# A nanobody against an actinomycete carrier domain

The target was a carrier domain-containing protein from Actinomycetes, possibly a single domain of it.

Target sequence: MTEDDYATALVRYVGGELLPGDARDGLTDTTPLMESGLLDSLRVALLLTHIRDEFGLYVSPAKIDAHHFRDIRTIAAMLHGLALENETQGEPA

The binder was a nanobody of 115 residues, with three binding loops called CDR1, CDR2 and CDR3.

Starting sequence: QLQLVESGGGLVQAGGSMRLSCAASRNVFWYEMGWHRQAPGKQRELVAKIMIERTSYADSVKGRFTISRDNTKNTVYLQMNSLKVEDTAVYYCAARKFNRREYYWGQGTQVTVSS

Backbone model:
């Protein structure tokens, strides 16, 4: 899975299932999520659940902040990095 | 729980065409979807797969088979053209989550190509 794969999947999920109808139009992987208020505490929790259940990745509480969740591109890069770490450490899925 | 249901199999003459469908019980956009087949006495083999926008095919079917999907119907298709007797097999729809090794499998649908 590449960083671009995660970004594409996240644009689909965030735009299709997470954001309200009027916020969905124009969503891209660089749309500000935290500073715009589009990604509030409830939506972060839902997004983390999606990431765990559908992508099989655990995001440490230490990374749950405005920097790491700035936009979908930044989230995708973090997820790609986590996936690579799991492969090199042999962590079970 | 994800359920996969194949349809569209049957009997077809060599050189003919057939389209298989795989209906998923929920959104599968972020899954690796694929078709596998198992001929009598052989191991199950990958035929085609699609992940996001990328597709790949077994060499034996390139140029003859096309995998596609309709995300509004949660359905994946296998269009099979120029069918050969050696394409005879049970065809299985398969799905895999990102970063997982386990597959969800359909029940399979028989494709029989007569000469």
């Amino acid at each position: 899975m590449t960083e671009d794969d995660y970004a594409t999947a996240l644009v689909r999920y965030v735009g299709g299932e997470l954001l309200p109808g009027d916020a969905r139009d124009g969503l891209t992987d660089t749309t500000p999520l935290m500073e715009s208020g589009l990604l509030d505490s409830l939506r972060v929790a839902l997004l983390l659940t999606h990431i765990r259940d559908e992508f099989g990745l655990y995001v440490s509480p230490a990374k749950i902040d405005a920097h790491h969740f700035r936009d979908i591109r930044t989230i995708a890069a973090m997820l790609h990095g986590l996936a690579l770490e799991n492969e090199t450490q042999g962590e079970p899925a | 729980q994800l359920q996969l249901v194949e349809s569209g199999g049957g009997l077809v003459q060599a050189g003919g065409s057939m389209r298989l469908s795989c209906a998923a019980s929920r959104n599968v956009f972020w899954y690796e979807m694929g078709w596998h087949r198992q001929a009598p006495g052989k191991q199950r083999e990958l035929v085609a797969k699609i992940m996001i926008e990328r597709t790949s095919y077994a060499d034996s079917v390139k140029g003859r088979f096309t995998i596609s999907r309709d995300n509004t119907k949660n359905t994946v298709y296998l269009q099979m053209n120029s069918l050969k007797v050696e394409d005879t097999a049970v065809y299985y729809c398969a799905a895999r989550k990102f970063n997982r090794r386990e597959y969800y499998w359909g029940q399979g649908t028989q494709v029989t190509v007569s000469s």

The site was mostly helical. It included the target's N-terminal stretch, from Met1 to Tyr13, and a second stretch from His50 to Leu57, where acidic Asp53 and Glu54 preceded Phe55.

All structures and binding effects described here were computed, not measured. Each step mutated the working design, meaning the best binder so far.

## The three binding loops

Step 1 combined Ile52Thr in CDR2 with Phe98Tyr and Arg100Ser in CDR3. On the target, Ile52 had touched Thr8, Phe98 had rested against Met1, Tyr6, Ala9 and Phe55, and Arg100 had hydrogen-bonded to the Ala93 backbone. The result was a large predicted loss, with no reliable binding pose. Adding hydroxyls to nonpolar contacts may have contributed.

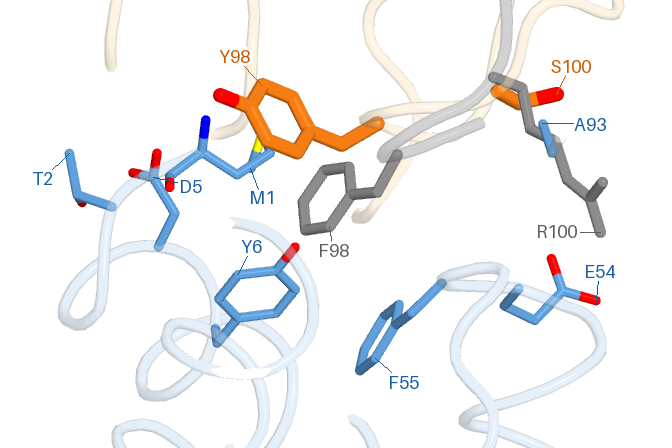
Phe98Tyr and Arg100Ser near target Met1, Tyr6, Phe55 and Ala93, with old side chains gray, new ones orange and target residues blue. Dashes in these pictures mark polar contacts in a single prediction; the text counts only contacts that most of the models share.

Step 2 made Arg26His, Met51Leu and Asn99Leu, one in each loop. Arg26 had formed a salt bridge with target Glu54, Met51 had touched target Met1, and Asn99 had hydrogen-bonded to target Tyr6 and the Phe55 backbone. The set was predicted to destabilize the complex greatly, and the binder could not be placed with confidence. Leucine's inability to make asparagine's side-chain hydrogen bonds was one possible cause.

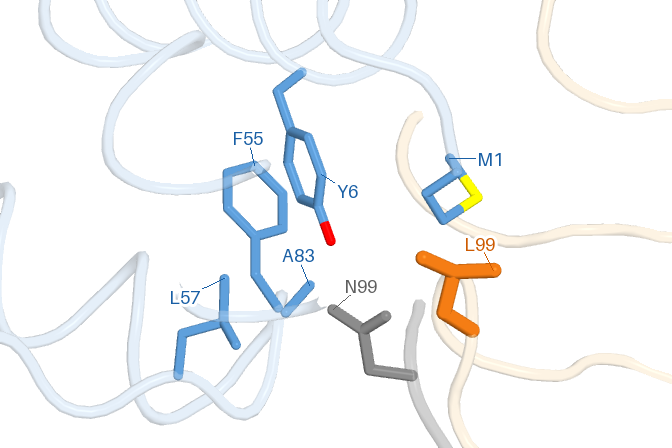
Asn99Leu beside target Tyr6, Phe55 and Leu57.

Step 3 tried Met51Glu alone, at the CDR2 contact with target Met1. A large predicted loss followed, leaving the pose uncertain. In this setting, an acid near target Asp5 may have been a poor exchange for nonpolar contact.

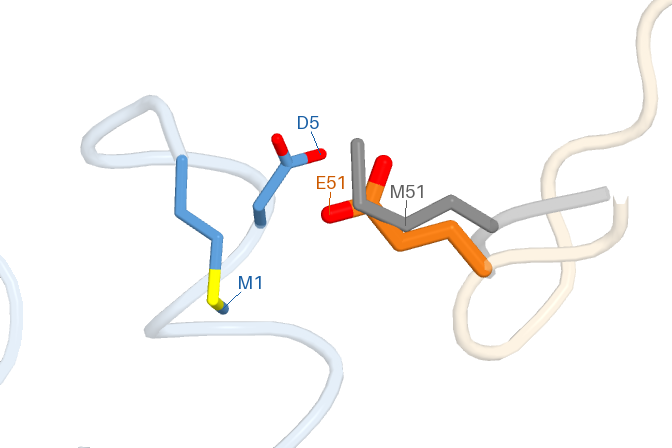
Met51Glu with target Met1 and Asp5.

## CDR1 and its neighbors in CDR3

Step 4 introduced Phe29Glu in CDR1, where the ring had lain across target Thr8, Ala9 and Arg12. Predicted binding fell sharply, and no dependable pose emerged. Although glutamate could in principle pair with arginine, covering this helix face probably mattered more.

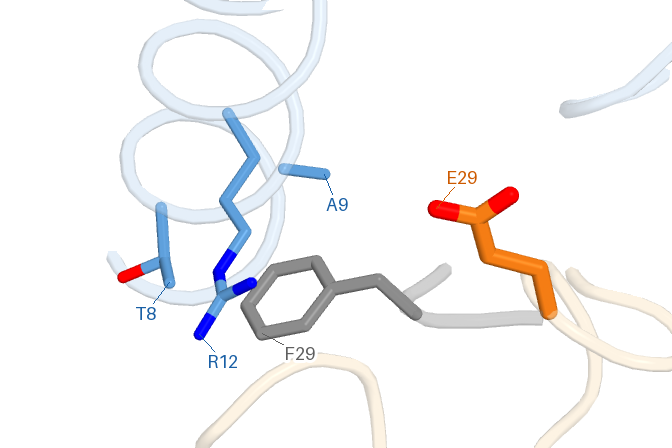
Phe29Glu against target Thr8, Ala9 and Arg12.

Step 5 joined Trp30Val, Phe98Leu and Arg100Met. Trp30 had spanned target Arg12, Tyr13, Glu17, His50, Glu54 and Phe55, while Phe98 had covered the patch around target Met1 and Arg100 had reached target Ala93. The predicted loss was large, with the binder's position unresolved. Valine may have been too small to replace tryptophan, though its effect was not isolated.

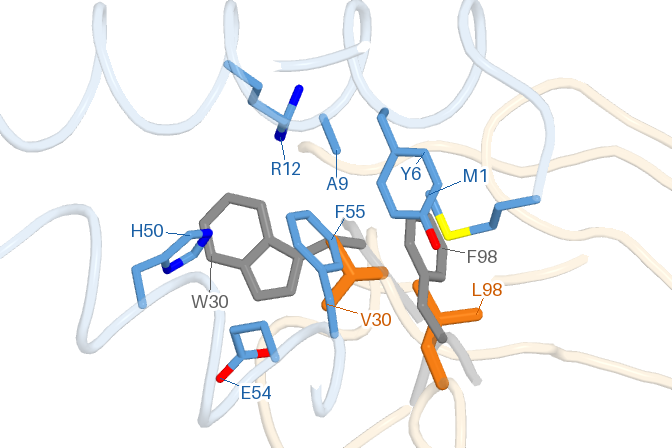
Trp30Val and Phe98Leu among target Met1, Arg12, His50 and Phe55.

Step 6, Phe29Tyr, added a hydroxyl to the ring lying on target Thr8, Ala9 and Arg12. It was predicted to destabilize the complex severely. No trustworthy pose showed why, but a polar tip may have been hard to accommodate there.

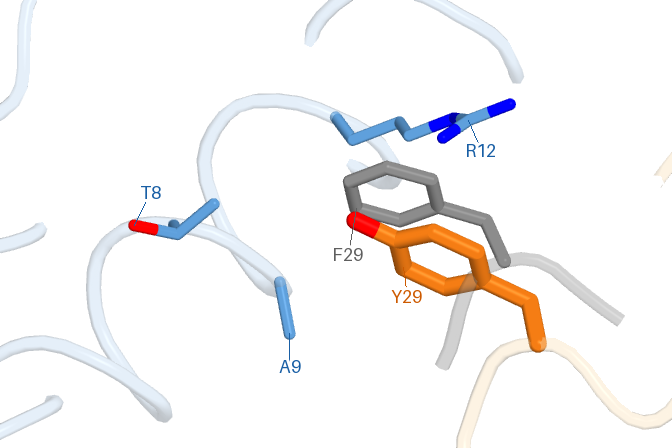
Phe29Tyr beside target Thr8, Ala9 and Arg12.

Step 7 comprised Phe29Met, Tyr31Thr and Lys97Arg. Phe29 had covered the target's first helix, Tyr31 had hydrogen-bonded to target Glu54, and Lys97 to the backbone of target Asp53. Together the mutations brought a large predicted loss and no settled pose. Removing two rings from CDR1 plausibly spoiled its fit.

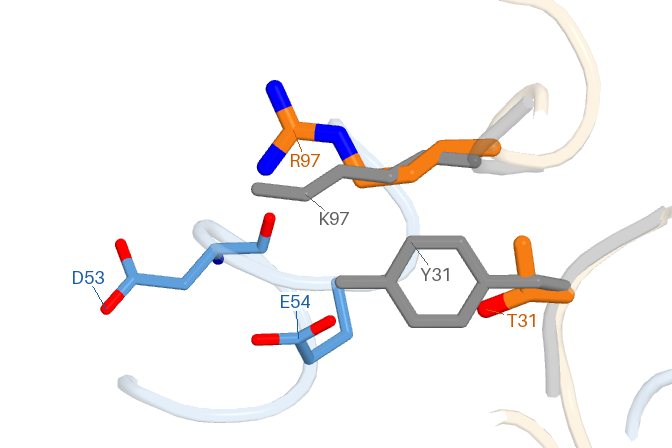
Lys97Arg and Tyr31Thr near target Asp53 and Glu54.

Step 8 made Arg26Lys, at the CDR1 salt bridge to target Glu54. Predicted binding was essentially unchanged, and the working design kept arginine. Lysine formed the same bridge, suggesting that either positive side chain could serve.

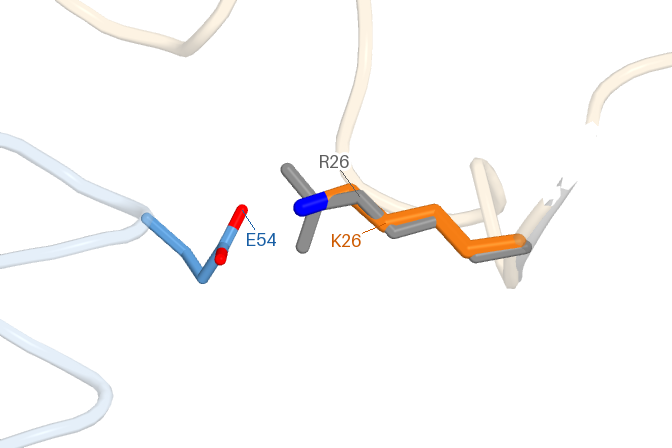
Arg26Lys with target Glu54.

## CDR3 and the surrounding contacts

Step 9, Lys97Gly, changed the CDR3 residue that had bonded to the backbone of target Asp53. This caused a large predicted loss, and the pose became unreliable. Glycine removed a positive charge near two target acids and may also have loosened the loop.

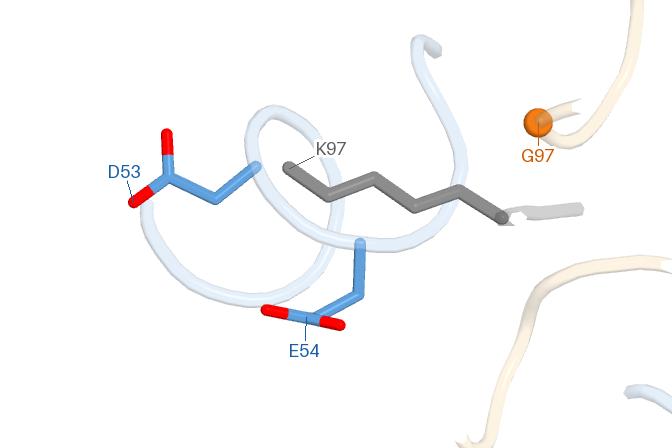
Lys97Gly beside target Asp53 and Glu54.

Step 10 brought together Phe29Trp, Phe98Arg and Asn99Trp. Both phenylalanines had touched target Ala9 and nearby residues, and Asn99 had bonded to target Tyr6 and Phe55. The complex was predicted to be far less stable, with no clear arrangement. Extra bulk, or a charge on a nonpolar patch, could have been responsible.

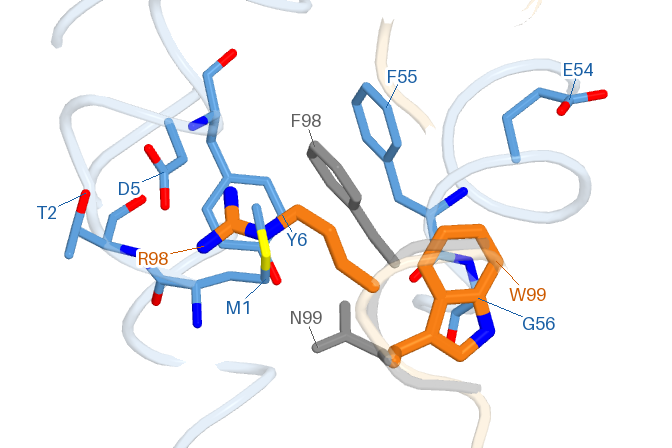
Asn99Trp and Phe98Arg near target Met1, Tyr6 and Phe55.

Step 11 tested Asn27Gln, Asn99Leu and Arg100Lys. All three old residues had made hydrogen bonds to the target: Asn27 to Glu17, Asn99 to Tyr6 and Phe55, and Arg100 to Ala93. The outcome was a large predicted loss without a credible pose. Asn99Leu was a suspect, as in step 2, but neither step tested it alone.

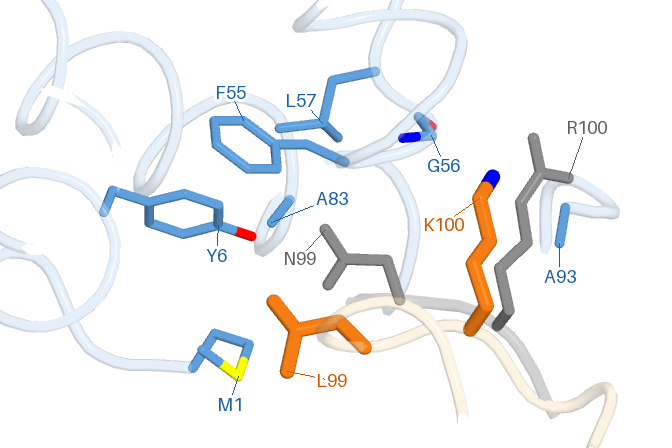
Asn99Leu and Arg100Lys with target Tyr6, Phe55 and Ala93.

## Around the target's N-terminus and Phe55

Step 12 combined Met51His, Arg54Lys and Lys97Asn. Met51 had touched target Met1, Arg54 had formed a salt bridge with target Asp5, and Lys97 had bonded to target Asp53. Predicted binding dropped steeply, and the new contacts could not be established. Losing Lys97 may have contributed, in keeping with step 9.

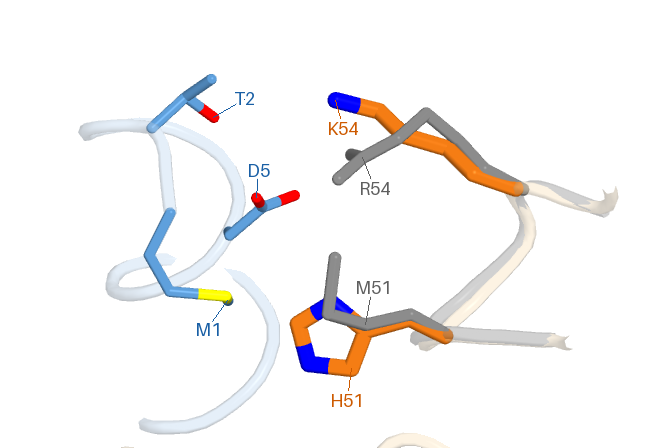
Arg54Lys and Met51His near target Met1, Thr2 and Asp5.

Step 13 combined Val28Ile, Trp30Tyr and Met51Glu. Val28 had made no consistent target contact, Trp30 had spanned both stretches of the site, and Met51 had touched target Met1. The result was a large predicted gain, and all three mutations entered the working design.

Tyr30 hydrogen-bonded to target His50 and lay against His50, Glu54 and Phe55. Glu51 bonded to the backbone of target Met1 despite the like charge of target Asp5 nearby, while Ile28 still had no steady partner. Binder Ile52 gained contact with target Met1 and Ala9, and binder Glu53 with target Thr8. Meanwhile, binder Asn27 and Tyr31 lost their hydrogen bonds, and Phe29 left target Thr8.

Because Met51Glu alone had given a large predicted loss, its effect appeared to depend on its companions. Perhaps the smaller ring at position 30 let CDR2 settle closer, but no single mutation could be credited.

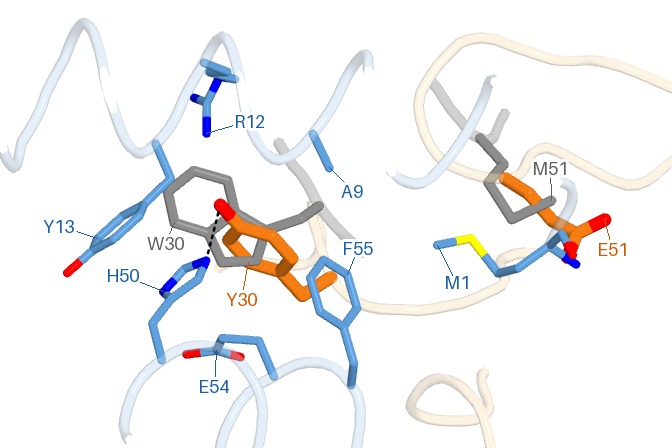
Trp30Tyr and Met51Glu among target Met1, His50, Glu54 and Phe55.

Step 14 made Glu51Asp, Ile52Leu and Arg100Lys. On the target, Glu51 had bonded to Met1, Ile52 had touched Met1, Asp5, Thr8 and Ala9, and Arg100 had only grazed Arg52 through Gly56. These conservative swaps were predicted to destabilize the complex greatly and left no reliable pose. The CDR2 fit may have required glutamate's reach or isoleucine's branching.

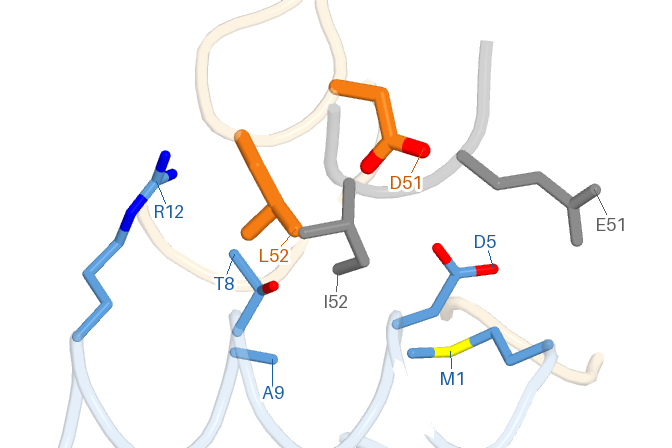
Ile52Leu and Glu51Asp beside target Met1, Asp5, Thr8 and Ala9.

Step 15 tried Phe29Trp alone, where phenylalanine now rested on target Ala9 and Arg12. The predicted loss was large. Tryptophan kept only the Arg12 contact, and binder Tyr30 lost its bond to target His50, although Glu51 gained packing against target Met1. The larger ring probably displaced CDR1.

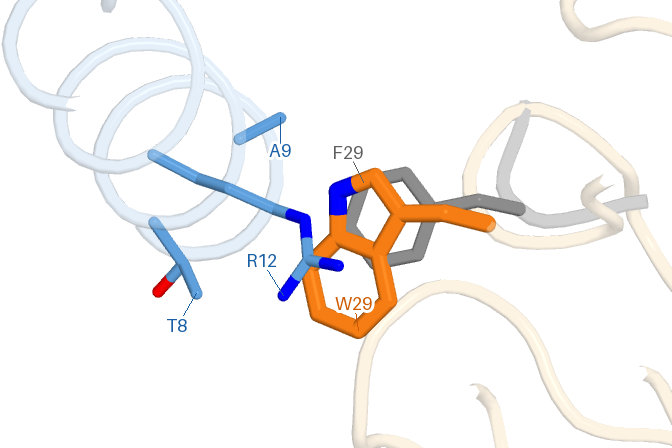
Phe29Trp against target Thr8, Ala9 and Arg12.

Step 16 introduced Tyr30Leu, Glu53Arg and Phe98His. Tyr30 had bonded to target His50, Glu53 had touched target Thr8, and Phe98 had contacted target Met1 and Phe55. A large predicted loss resulted, with the binder's placement uncertain. Removal of the tyrosine, the charge reversal or a more polar residue 98 could each have contributed.

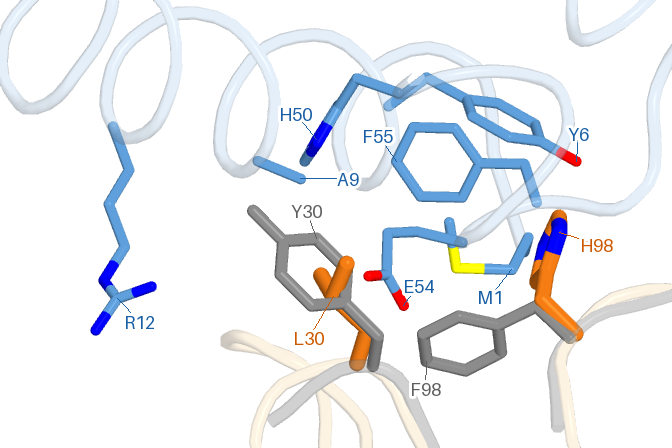
Tyr30Leu and Phe98His near target Met1, His50 and Phe55.

Step 17 made Phe98Val, at the CDR3 contact with target Met1 and Phe55. It was predicted to stabilize the complex and joined the working design. Valine kept both contacts, binder Glu51 gained packing against target Met1, and binder Arg100 gained a hydrogen bond to the backbone of target Glu54. A smaller nonpolar side chain may have let these residues approach more closely.

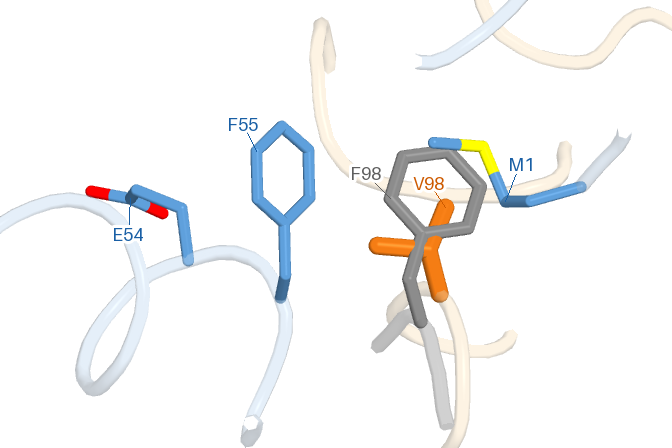
Phe98Val with target Met1, Glu54 and Phe55.

## The whole interface

The best design carried Val28Ile, Trp30Tyr, Met51Glu and Phe98Val. It showed a large predicted gain over the start, and its interface was modelled with confidence.

Final sequence: QLQLVESGGGLVQAGGSMRLSCAASRNIFYYEMGWHRQAPGKQRELVAKIEIERTSYADSVKGRFTISRDNTKNTVYLQMNSLKVEDTAVYYCAARKVNRREYYWGQGTQVTVSS

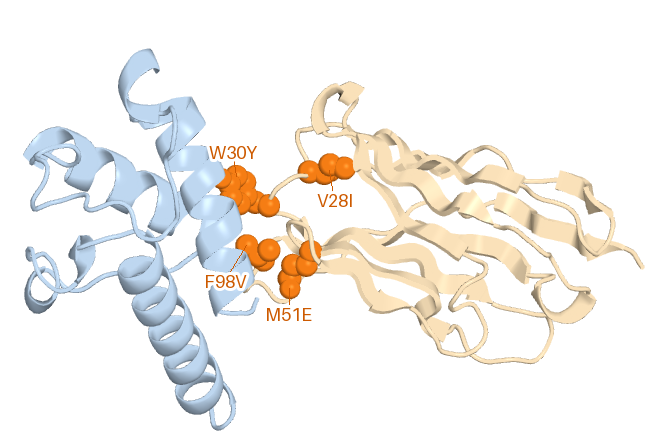
The final complex, with the target pale blue, the binder pale orange and side chains that differ from the start as orange spheres.

The predictions favored closely fitted packing: binder Phe29 on target Ala9 and Arg12, Ile52 along the target's first helix, and a compact Val98 against target Met1 and Phe55. Binder Tyr30 supplied both a ring for packing and a hydrogen bond to target His50.

They also favored polar partners around these contacts. Binder Arg54 and Lys97 offered positive charges to target Asp5 and Glu54, respectively. Binder Asn99 bonded to target Tyr6 and, with Lys97 and Arg100, to the target backbone from Asp53 to Phe55. Binder Glu51 was favored only in the company of Ile28 and Tyr30.

The clearest things to avoid, according to the predictions, were an acidic, hydroxyl-bearing or larger replacement for binder Phe29, and removal of the Lys97 side chain. Polar residues at binder position 98 and nonpolar ones at 99 also fared poorly, though only combined mutations tested them.